Substitutions in a minibinder against a Xanthomonadaceae reverse transcriptase domain-containing protein

Target sequence: MKRWEHRFEVKPGRWVYVPTPLGKAAGEAIRLSVSKVWARPKFYFHLRKGGHVAALRRHLKNQYFYRCDLDDFFGRINQSRVTRSLKESFSYVDARKMASESVVIRPDAGKTMLPYGYVQSPILASLALDRSRVGRFLRQCEASEDMTVSVYMDDIVLSSNDEARLYVAAAELAQLATAAGLPLSAGKTIGPASTVTAFNVELSHGLLTLTQDRLDRFRESYATASSLHVEHGIVRYVHSINSAQVATVTT

Starting binder, 67 residues: MKLKGFSPEQQYIVFKKINEFALSFADPDRDGPRIDKYVLLAELAARFGGLSIEVPYDLYEFLSLII

A model of the two together, with the target as the first chain:
């Protein structure tokens, strides 16, 4: 049974799927079921209080950073991978049914994937990551005293005060990601280095700084805002990252 | 950015949803799962799907400016 009614392309190769009302209801039930049985890692900040700001702030104590992201994250998670991930918590029959209700056929490849747009896709993708060799490695890094990890959907940051340790961890992460069929994006990897950028925020030891490009865009949005609520929201966000940058946006 | 083809009432709904997304992404005091922009785009397309396929492209660009 088809569980989506429309799809549209938001950029080349990125399709968004609009679920039918029945498809959305099934997806909400799946999301709730997974939420009840999956002990989500505390460092998955798209699933926890604090968001990307908290994710970045936990790295401030460290001197060296590695930032990467998973290439076409949802698109590499097929029905079999969803089933295997769910089977650790559900019967095979239930896991297979939930997976079959959650995938679409990729338009350009004829294989299944988690679609962008389904309400359950974010949690199922995060579950699949957590239950992969990559996810197990990240849990090991976070449990160690010399590494800090944050995950925000497909965005991963590792940090340490030990540069050599970080180089070893980054190399192993890249190798495990490829082996798990969840390869890193080649063009978006930064570091190991004393400064990395994520979410248009520069992260270094003890300091978060919005990039000039993001400040320019906020300045334009502030100047053209239709309401004081938008202006206030922009100022509050910039302040939460770096209060010294507020004047750059408001003048 | 302007929302082509939307009535004032529809624009209000879209801006409210955009603001909910922006707070979900940016506010560190907000609890729970963060709103996924593609889920938001799918929701708006379902709600206003007869208006224009091109609205999702304009809205995607606008959401990218917030993030």
């Amino acid at each position: 049974m088809k569980r989506w009614e429309h799809r549209f392309e938001v950029k080349p190769g990125r399709w968004v799927y609009v679920p039918t009302p029945l498809g959305k209801a099934a997806g909400e039930a799946i999301r709730l079921s997974v939420s009840k049985v999956w002990a989500r890692p505390k460092f998955y900040f798209h699933l926890r209080k604090g968001g990307h700001v908290a994710a970045l702030r936990r790295h401030l104590k460290n001197q060296y950073f590695y930032r990467c992201d998973l290439d076409d994250f949802f698109g590499r998670i097929n029905q079999s991978r969803v089933t295997r991930s769910l089977k650790e918590s559900f019967s095979y029959v239930d896991a297979r049914k939930m997976a079959s209700e959650s995938v679409v056929i990729r338009p350009d490849a004829g294989k299944t994937m988690l679609p962008y747009g389904y309400v359950q896709s974010p949690i199922l993708a995060s579950l699949a990551l957590d239950r992969s060799r990559v996810g197990r490695f990240l849990r090991q890094c976070e449990a160690s005293e010399d590494m800090t990890v944050s995950v925000y959907m497909d965005d991963i940051v590792l940090s340490s005060n030990d540069e050599a340790r970080l180089y070893v961890a980054a190399a192993e992460l890249a190798q495990l990601a490829t082996a798990a069929g969840l390869p890193l994006s080649a063009g978006k990897t930064i570091g190991p280095a004393s400064t990395v950028t994520a979410f248009n925020v520069e992260l270094s030891h003890g300091l978060l700084t919005l990039t000039q490009d993001r400040l320019d865009r906020f300045r334009e949005s502030y100047a053209t805002a239709s309401s004081l609520h938008v202006e206030h929201g922009i100022v509050r966000y910039v302040h939460s990252i770096n209060s010294a940058q507020v004047a750059t946006v408001t003048t | 950015m302007k929302l082509k083809g939307f009535s004032p009432e529809q624009q209000y709904i879209v801006f409210k949803k955009i603001n909910e997304f922006a707070l979900s992404f940016a506010d560190p005091d907000r609890d729970g799962p963060r709103i996924d922009k593609y889920v938001l785009l799918a929701e708006l397309a379902a709600r206003f799907g007869g208006l224009s396929i091109e609205v999702p492209y304009d809205l995607y660009e606008f959401l990218s400016l917030i993030i």

The target was a reverse transcriptase domain-containing protein from Xanthomonadaceae, or possibly one domain of it. The site included a strand surface bearing Phe8, Val10, Arg14 and Val18, loops around His46 and Gly117, and a mostly helical stretch from Arg214 to Tyr237. The binder met it with three helices and the loop joining the first two. All structures and binding effects here were computed, and none was measured.

The first design put alanine in place of Ile66, in helix 3, and predicted affinity was essentially unchanged. Isoleucine had only grazed target Arg214 and Phe218, so there was probably little packing to lose. Alanine made a backbone hydrogen bond to Arg214. The starting binder remained the template, the best design so far and the basis for the next.

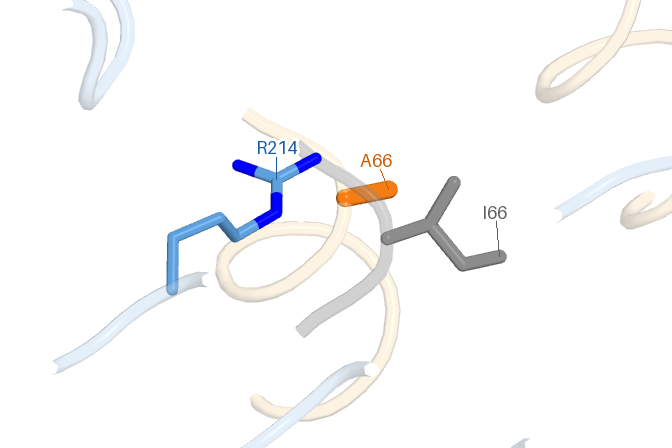
Alanine (orange) in place of Ile66 (gray), with target Arg214 (blue). Dashes in these pictures mark polar contacts in a single prediction; the discussion ignores those that don't recur across predictions.

Proline in place of Ala26, tryptophan in place of Tyr38 and methionine in place of Ile67 together ranked far lower. Ala26 had rested against target Tyr237, and Tyr38 had hydrogen bonded to target Arg14, while Ile67 made little contact. The variant could not be placed reliably. Proline may have disturbed helix 1, and tryptophan lacks tyrosine's hydroxyl, but neither was tested alone.

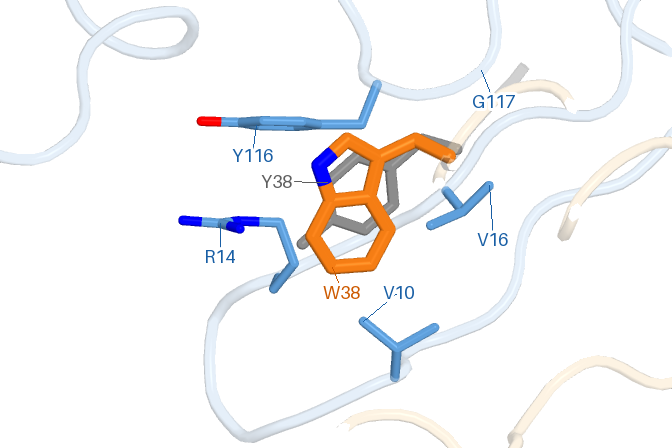
Tryptophan in place of Tyr38, with target Arg14, Val16 and Tyr116.

With alanine in place of Pro56, predicted affinity rose sharply. Both residues touched target Phe8, so that contact did not explain the gain. Elsewhere, binder Asn19 gained a hydrogen bond to target His232, and binder Arg34 and Leu51 reached target Lys49 and Phe8, respectively. Alanine has the backbone NH that proline lacks and may have let helix 3 settle better. This design became the template.

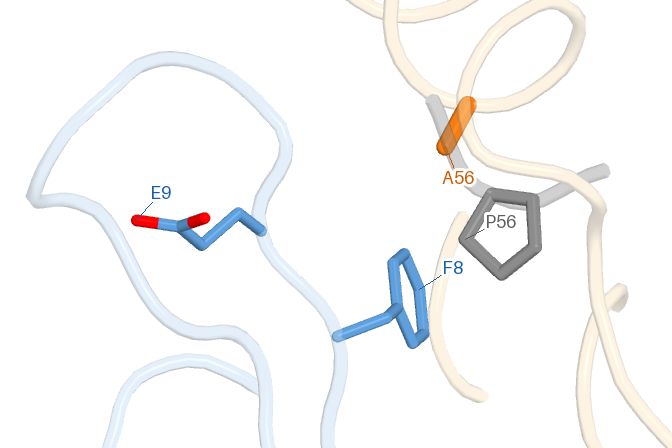
Alanine in place of Pro56, with target Phe8 and Glu9.

Glycine in place of Arg34 was computed to be strongly unfavorable. This loop arginine had hydrogen bonded to the backbone of target His46 and Arg48 and lain against Gly51 and Tyr152. No dependable complex emerged with glycine, which probably removed packing and loosened the loop.

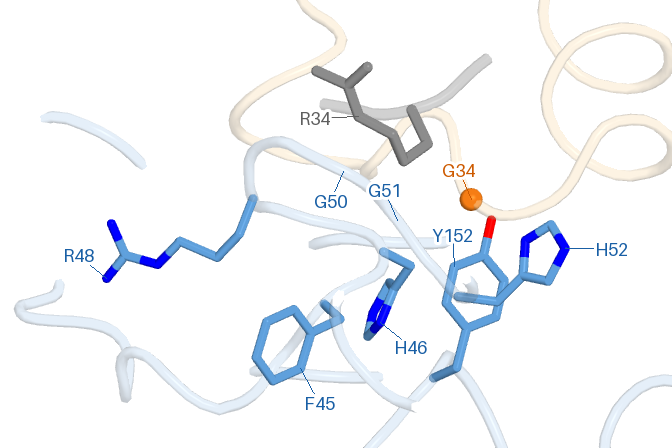
Glycine in place of Arg34, overlaid on the template pose, with target His46, Arg48 and Tyr152.

A design with glutamine in place of Asp29, aspartate in place of Ala42 and methionine in place of Tyr60 ranked much lower. Its binding mode was uncertain. Asp29 had been peripheral, whereas Ala42 had met target Val18 and Gly117, and Tyr60 target Val10 and Lys11. Burying a charge at position 42 was one plausible cause.

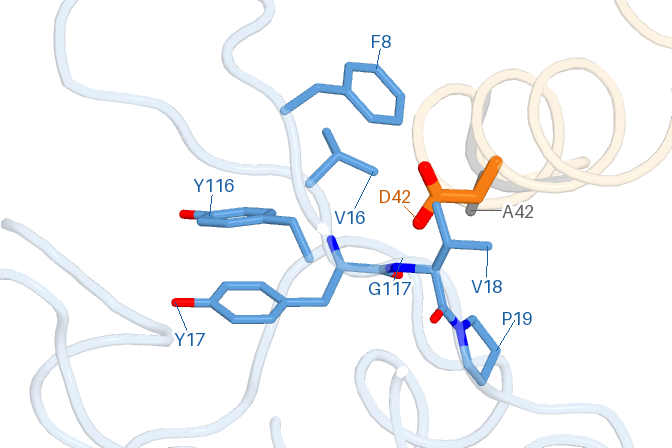
Aspartate in place of Ala42, overlaid on the template pose, with target Val18 and Gly117.

Arginine in place of Ala26, tryptophan in place of Pro33 and valine in place of Leu51 made binding far less likely, by the model. Ala26 had touched target Arg236, Pro33 had brushed target His46 and Leu47, and Leu51 had met target Phe8. Repulsion between the arginines was conceivable, but the effects were inseparable and the complex poorly defined.

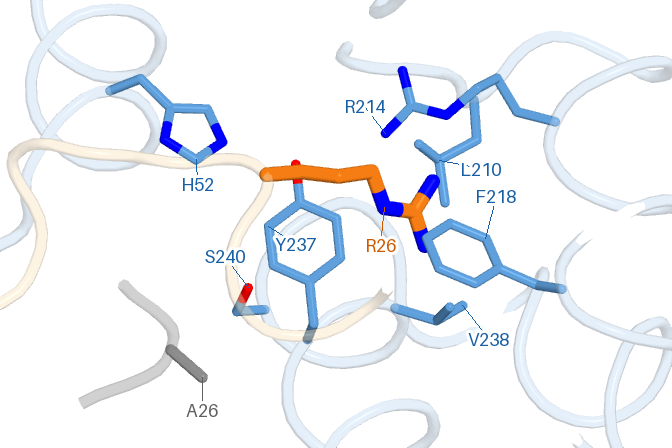
Arginine in place of Ala26, overlaid on the template pose, with target His52 and Tyr237.

Glutamate in place of Tyr38, in helix 2, lowered predicted affinity greatly. It formed a salt bridge with target Arg14 and still touched Tyr116, but lost the ring's packing against Arg14 and Val16. Binder contacts with target His232 and Lys24 also disappeared. A charge pair apparently could not replace a broad aromatic surface.

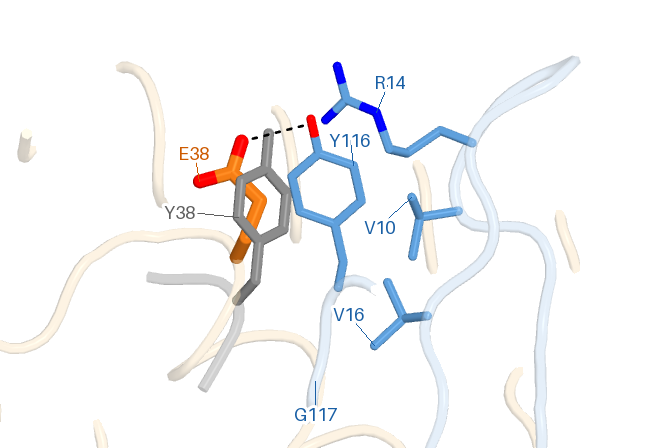
Glutamate in place of Tyr38, with target Arg14, Val16 and Tyr116.

Valine in place of Tyr60, in helix 3, ranked far below the template. The shorter side chain kept target Val10 but no longer reached Lys11. Helix 1 also lost contacts with target His229 and His232, suggesting a shift beyond the substituted site.

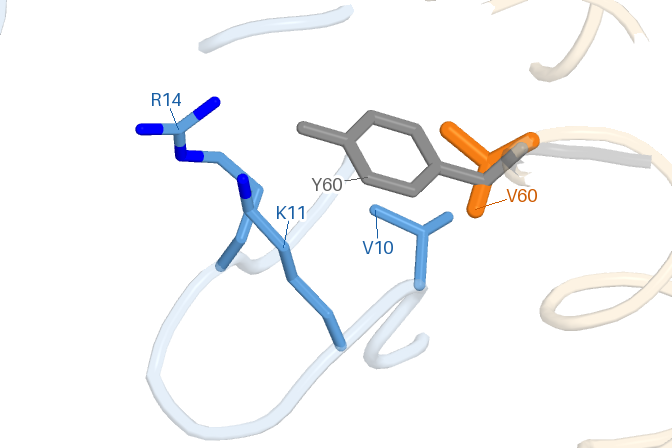
Valine in place of Tyr60, with target Val10 and Lys11.

For leucine in place of Asn19, the computed effect was very unfavorable. From helix 1, asparagine had hydrogen bonded to target His232 and the backbone of Gly233. Leucine is similar in size but its side chain can make neither bond, which may be why no convincing complex formed.

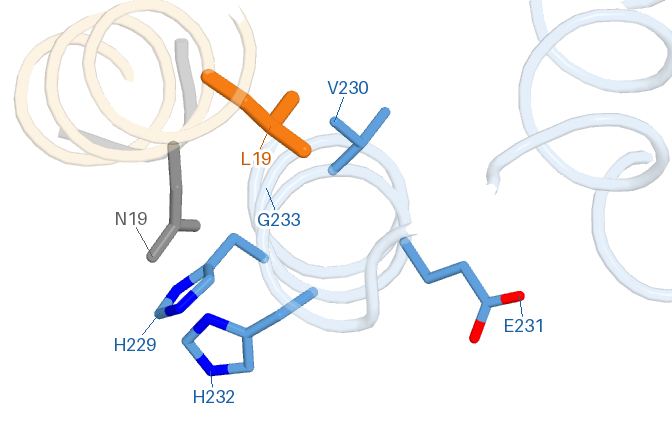
Leucine in place of Asn19, overlaid on the template pose, with target His232 and Gly233.

Histidine in place of Ala42 left the design much less likely to bind, by the model. The alanine methyl had fitted against target Val18 and Gly117. The variant had no reliable placement, probably because a ring was too large where helix 2 approached the target so closely.

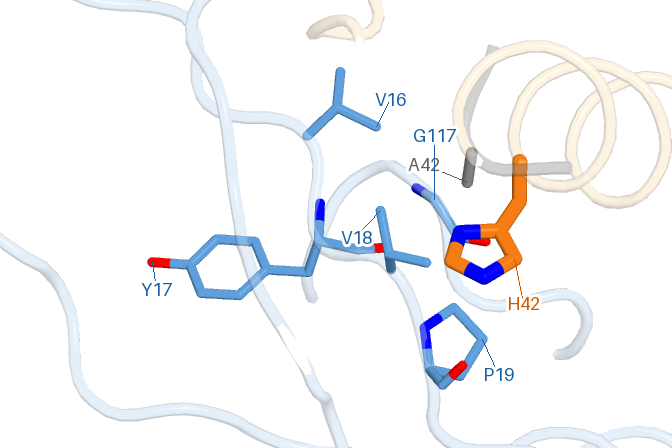
Histidine in place of Ala42, overlaid on the template pose, with target Val18 and Gly117.

With serine in place of Arg34, predicted affinity fell steeply. As with glycine, the bound arrangement was unresolved. A small polar side chain presumably could not cover the target surface that arginine had occupied around His46, Gly51 and Tyr152.

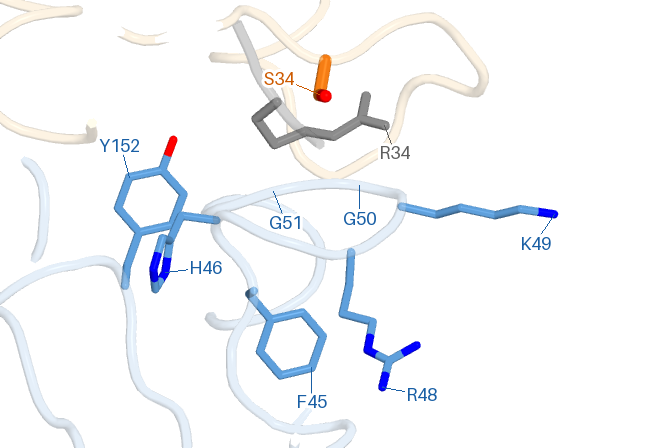
Serine in place of Arg34, overlaid on the template pose, with target His46, Gly51 and Tyr152.

Phenylalanine in place of Leu41 ranked much lower. Leucine had leaned on target Phe8 from helix 2. Aromatic rings can pair well, but no trustworthy complex resulted, so the larger, stiffer side chain may not have fitted.

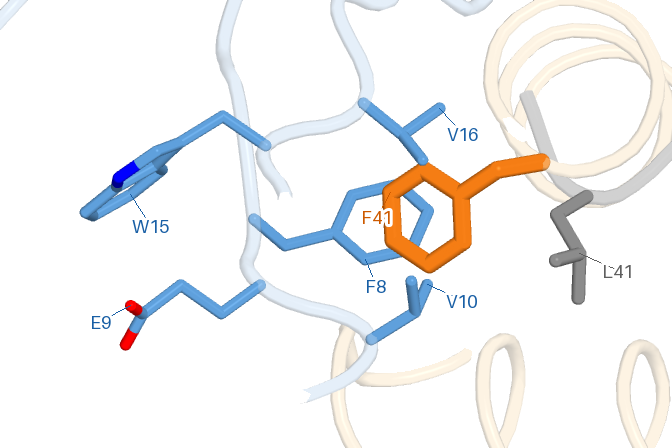
Phenylalanine in place of Leu41, overlaid on the template pose, with target Phe8 and Val16.

Lysine in place of Leu23, in helix 1, was computed to be highly unfavorable. Leucine had lain against target His232 and Arg236. Lysine kept only Arg236, and binder Asn19 lost its hydrogen bond to target His232. Lost packing and neighboring positive charges probably both contributed.

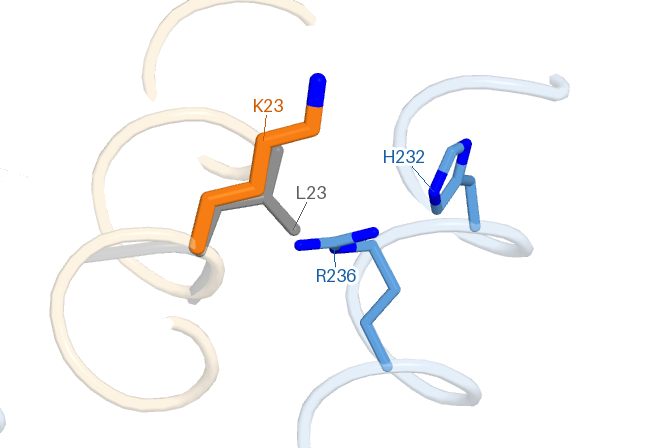
Lysine in place of Leu23, with target His232 and Arg236.

Leucine in place of Val39 brought a large fall in predicted affinity. Valine had nestled against target Gly117 and Val119, and the variant could not be positioned with confidence. Since both residues are hydrophobic, length or shape was the likely difficulty.

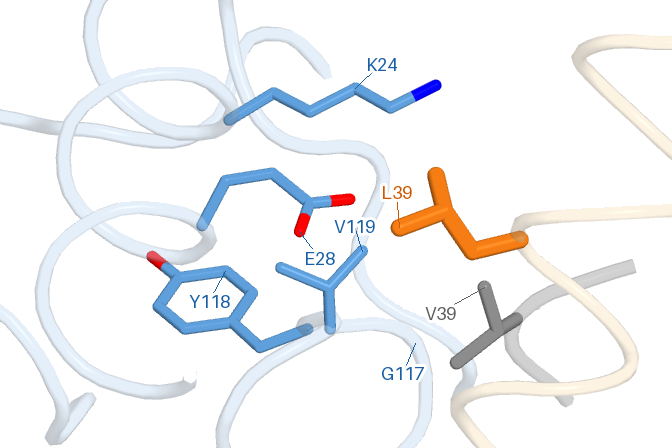
Leucine in place of Val39, overlaid on the template pose, with target Gly117 and Val119.

Combining leucine in place of Ala42, threonine in place of Ala46 and isoleucine in place of Phe62 ranked far lower. Ala46 had only skimmed target Glu5 and Val18, but Phe62 had filled space by target Ser221, Val230 and Ile234. No clear binding mode emerged. Crowding at position 42 or loss of the ring could each have been responsible.

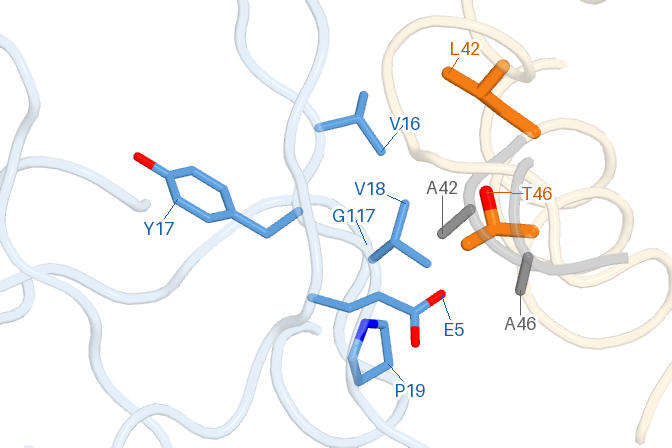
Leucine in place of Ala42 and threonine in place of Ala46, overlaid on the template pose, with target Glu5, Val18 and Gly117.

Aspartate in place of Phe15, glutamate in place of Asp31 and phenylalanine in place of Ile66 together ranked higher. Asp15 kept contact with target Ser227 and Val230 and added hydrogen bonds to Ser226 and Ser227, natural partners for a carboxylate. Glu31 preserved a salt bridge with target Lys49. Phe66 retained backbone hydrogen bonds to target His52 and Tyr237 and extended its packing to Ile234. Meanwhile, binder Arg34 lost its packing against target His46 and Lys49. No single substitution could be credited, and all three entered the template.

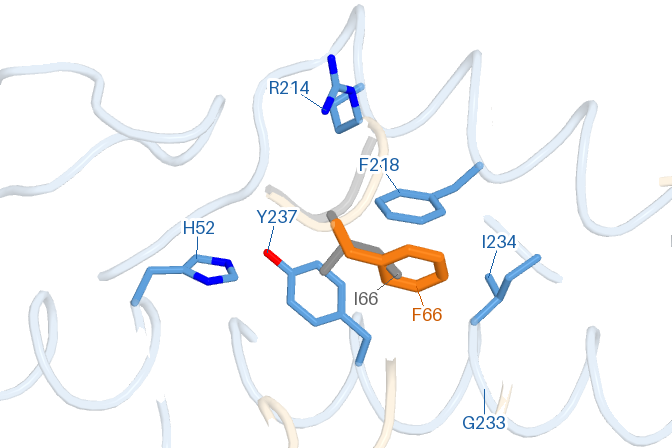
Phenylalanine in place of Ile66, with target His52, Phe218, Ile234 and Tyr237.

Proline in place of Arg34 was computed to be favorable. In this template, arginine touched only target Leu47 and Arg48, whereas proline sat against His46, Gly51 and Tyr152. Helix 1 also gained packing with target Val53, Val230 and Tyr237. Proline probably supplied a rigidity and nonpolar surface that glycine and serine lacked, although those were tried on an earlier template. It was carried forward.

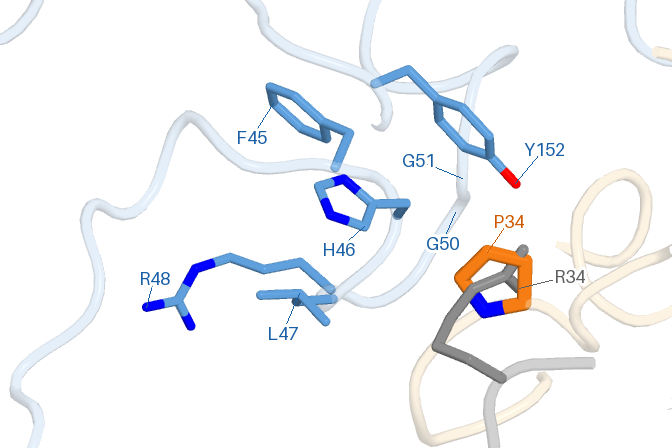
Proline in place of Arg34, with target His46, Gly51 and Tyr152.

Threonine in place of Tyr60 left predicted affinity about level, and the template was kept. Like valine, threonine touched target Val10 and lost Lys11, so these contacts did not explain their different outcomes. Threonine's polarity or the changed template may have mattered.

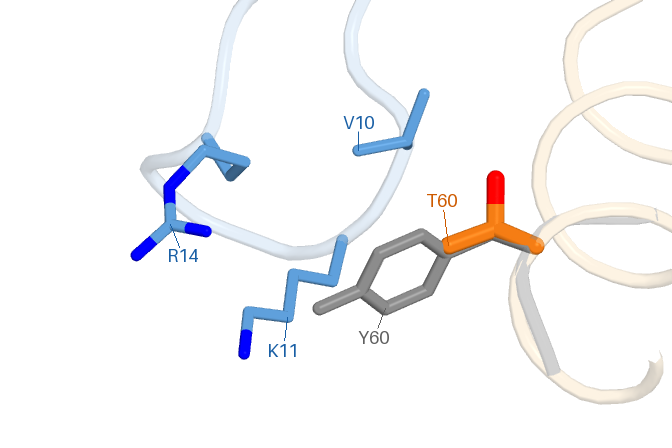
Threonine in place of Tyr60, with target Val10 and Lys11.

The best design overall carried Asp15, Glu31, Pro34, Ala56 and Phe66. It ranked far above the start, and its interface was predicted with confidence.

Final sequence: MKLKGFSPEQQYIVDKKINEFALSFADPDREGPPIDKYVLLAELAARFGGLSIEVAYDLYEFLSLFI

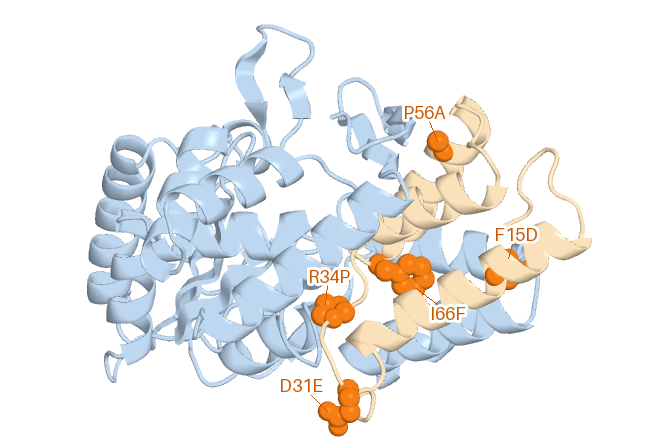
The final complex, with the target pale blue, the binder pale orange and side chains that differ from the start as orange spheres.

Against the target's strands and Gly117 loop, the predictions favored a closely fitted helix 2, with aromatic Tyr38, compact Val39, aliphatic Leu41 and small Ala42. In helix 1 they favored the hydrogen-bonding amide of Asn19 and nonpolar Leu23, both beside target His232. Proline suited loop position 34, and alanine was much preferred to proline at 56. Acidic residues at 15 and 31 and an aromatic ring at 66 were supported only as a group, while position 60 accepted tyrosine or, in the final template, threonine. The changes to avoid, by the model, were extra bulk at 39, 41 or 42, glutamate at 38, lysine at 23, leucine at 19, glycine or serine at 34, and valine at 60.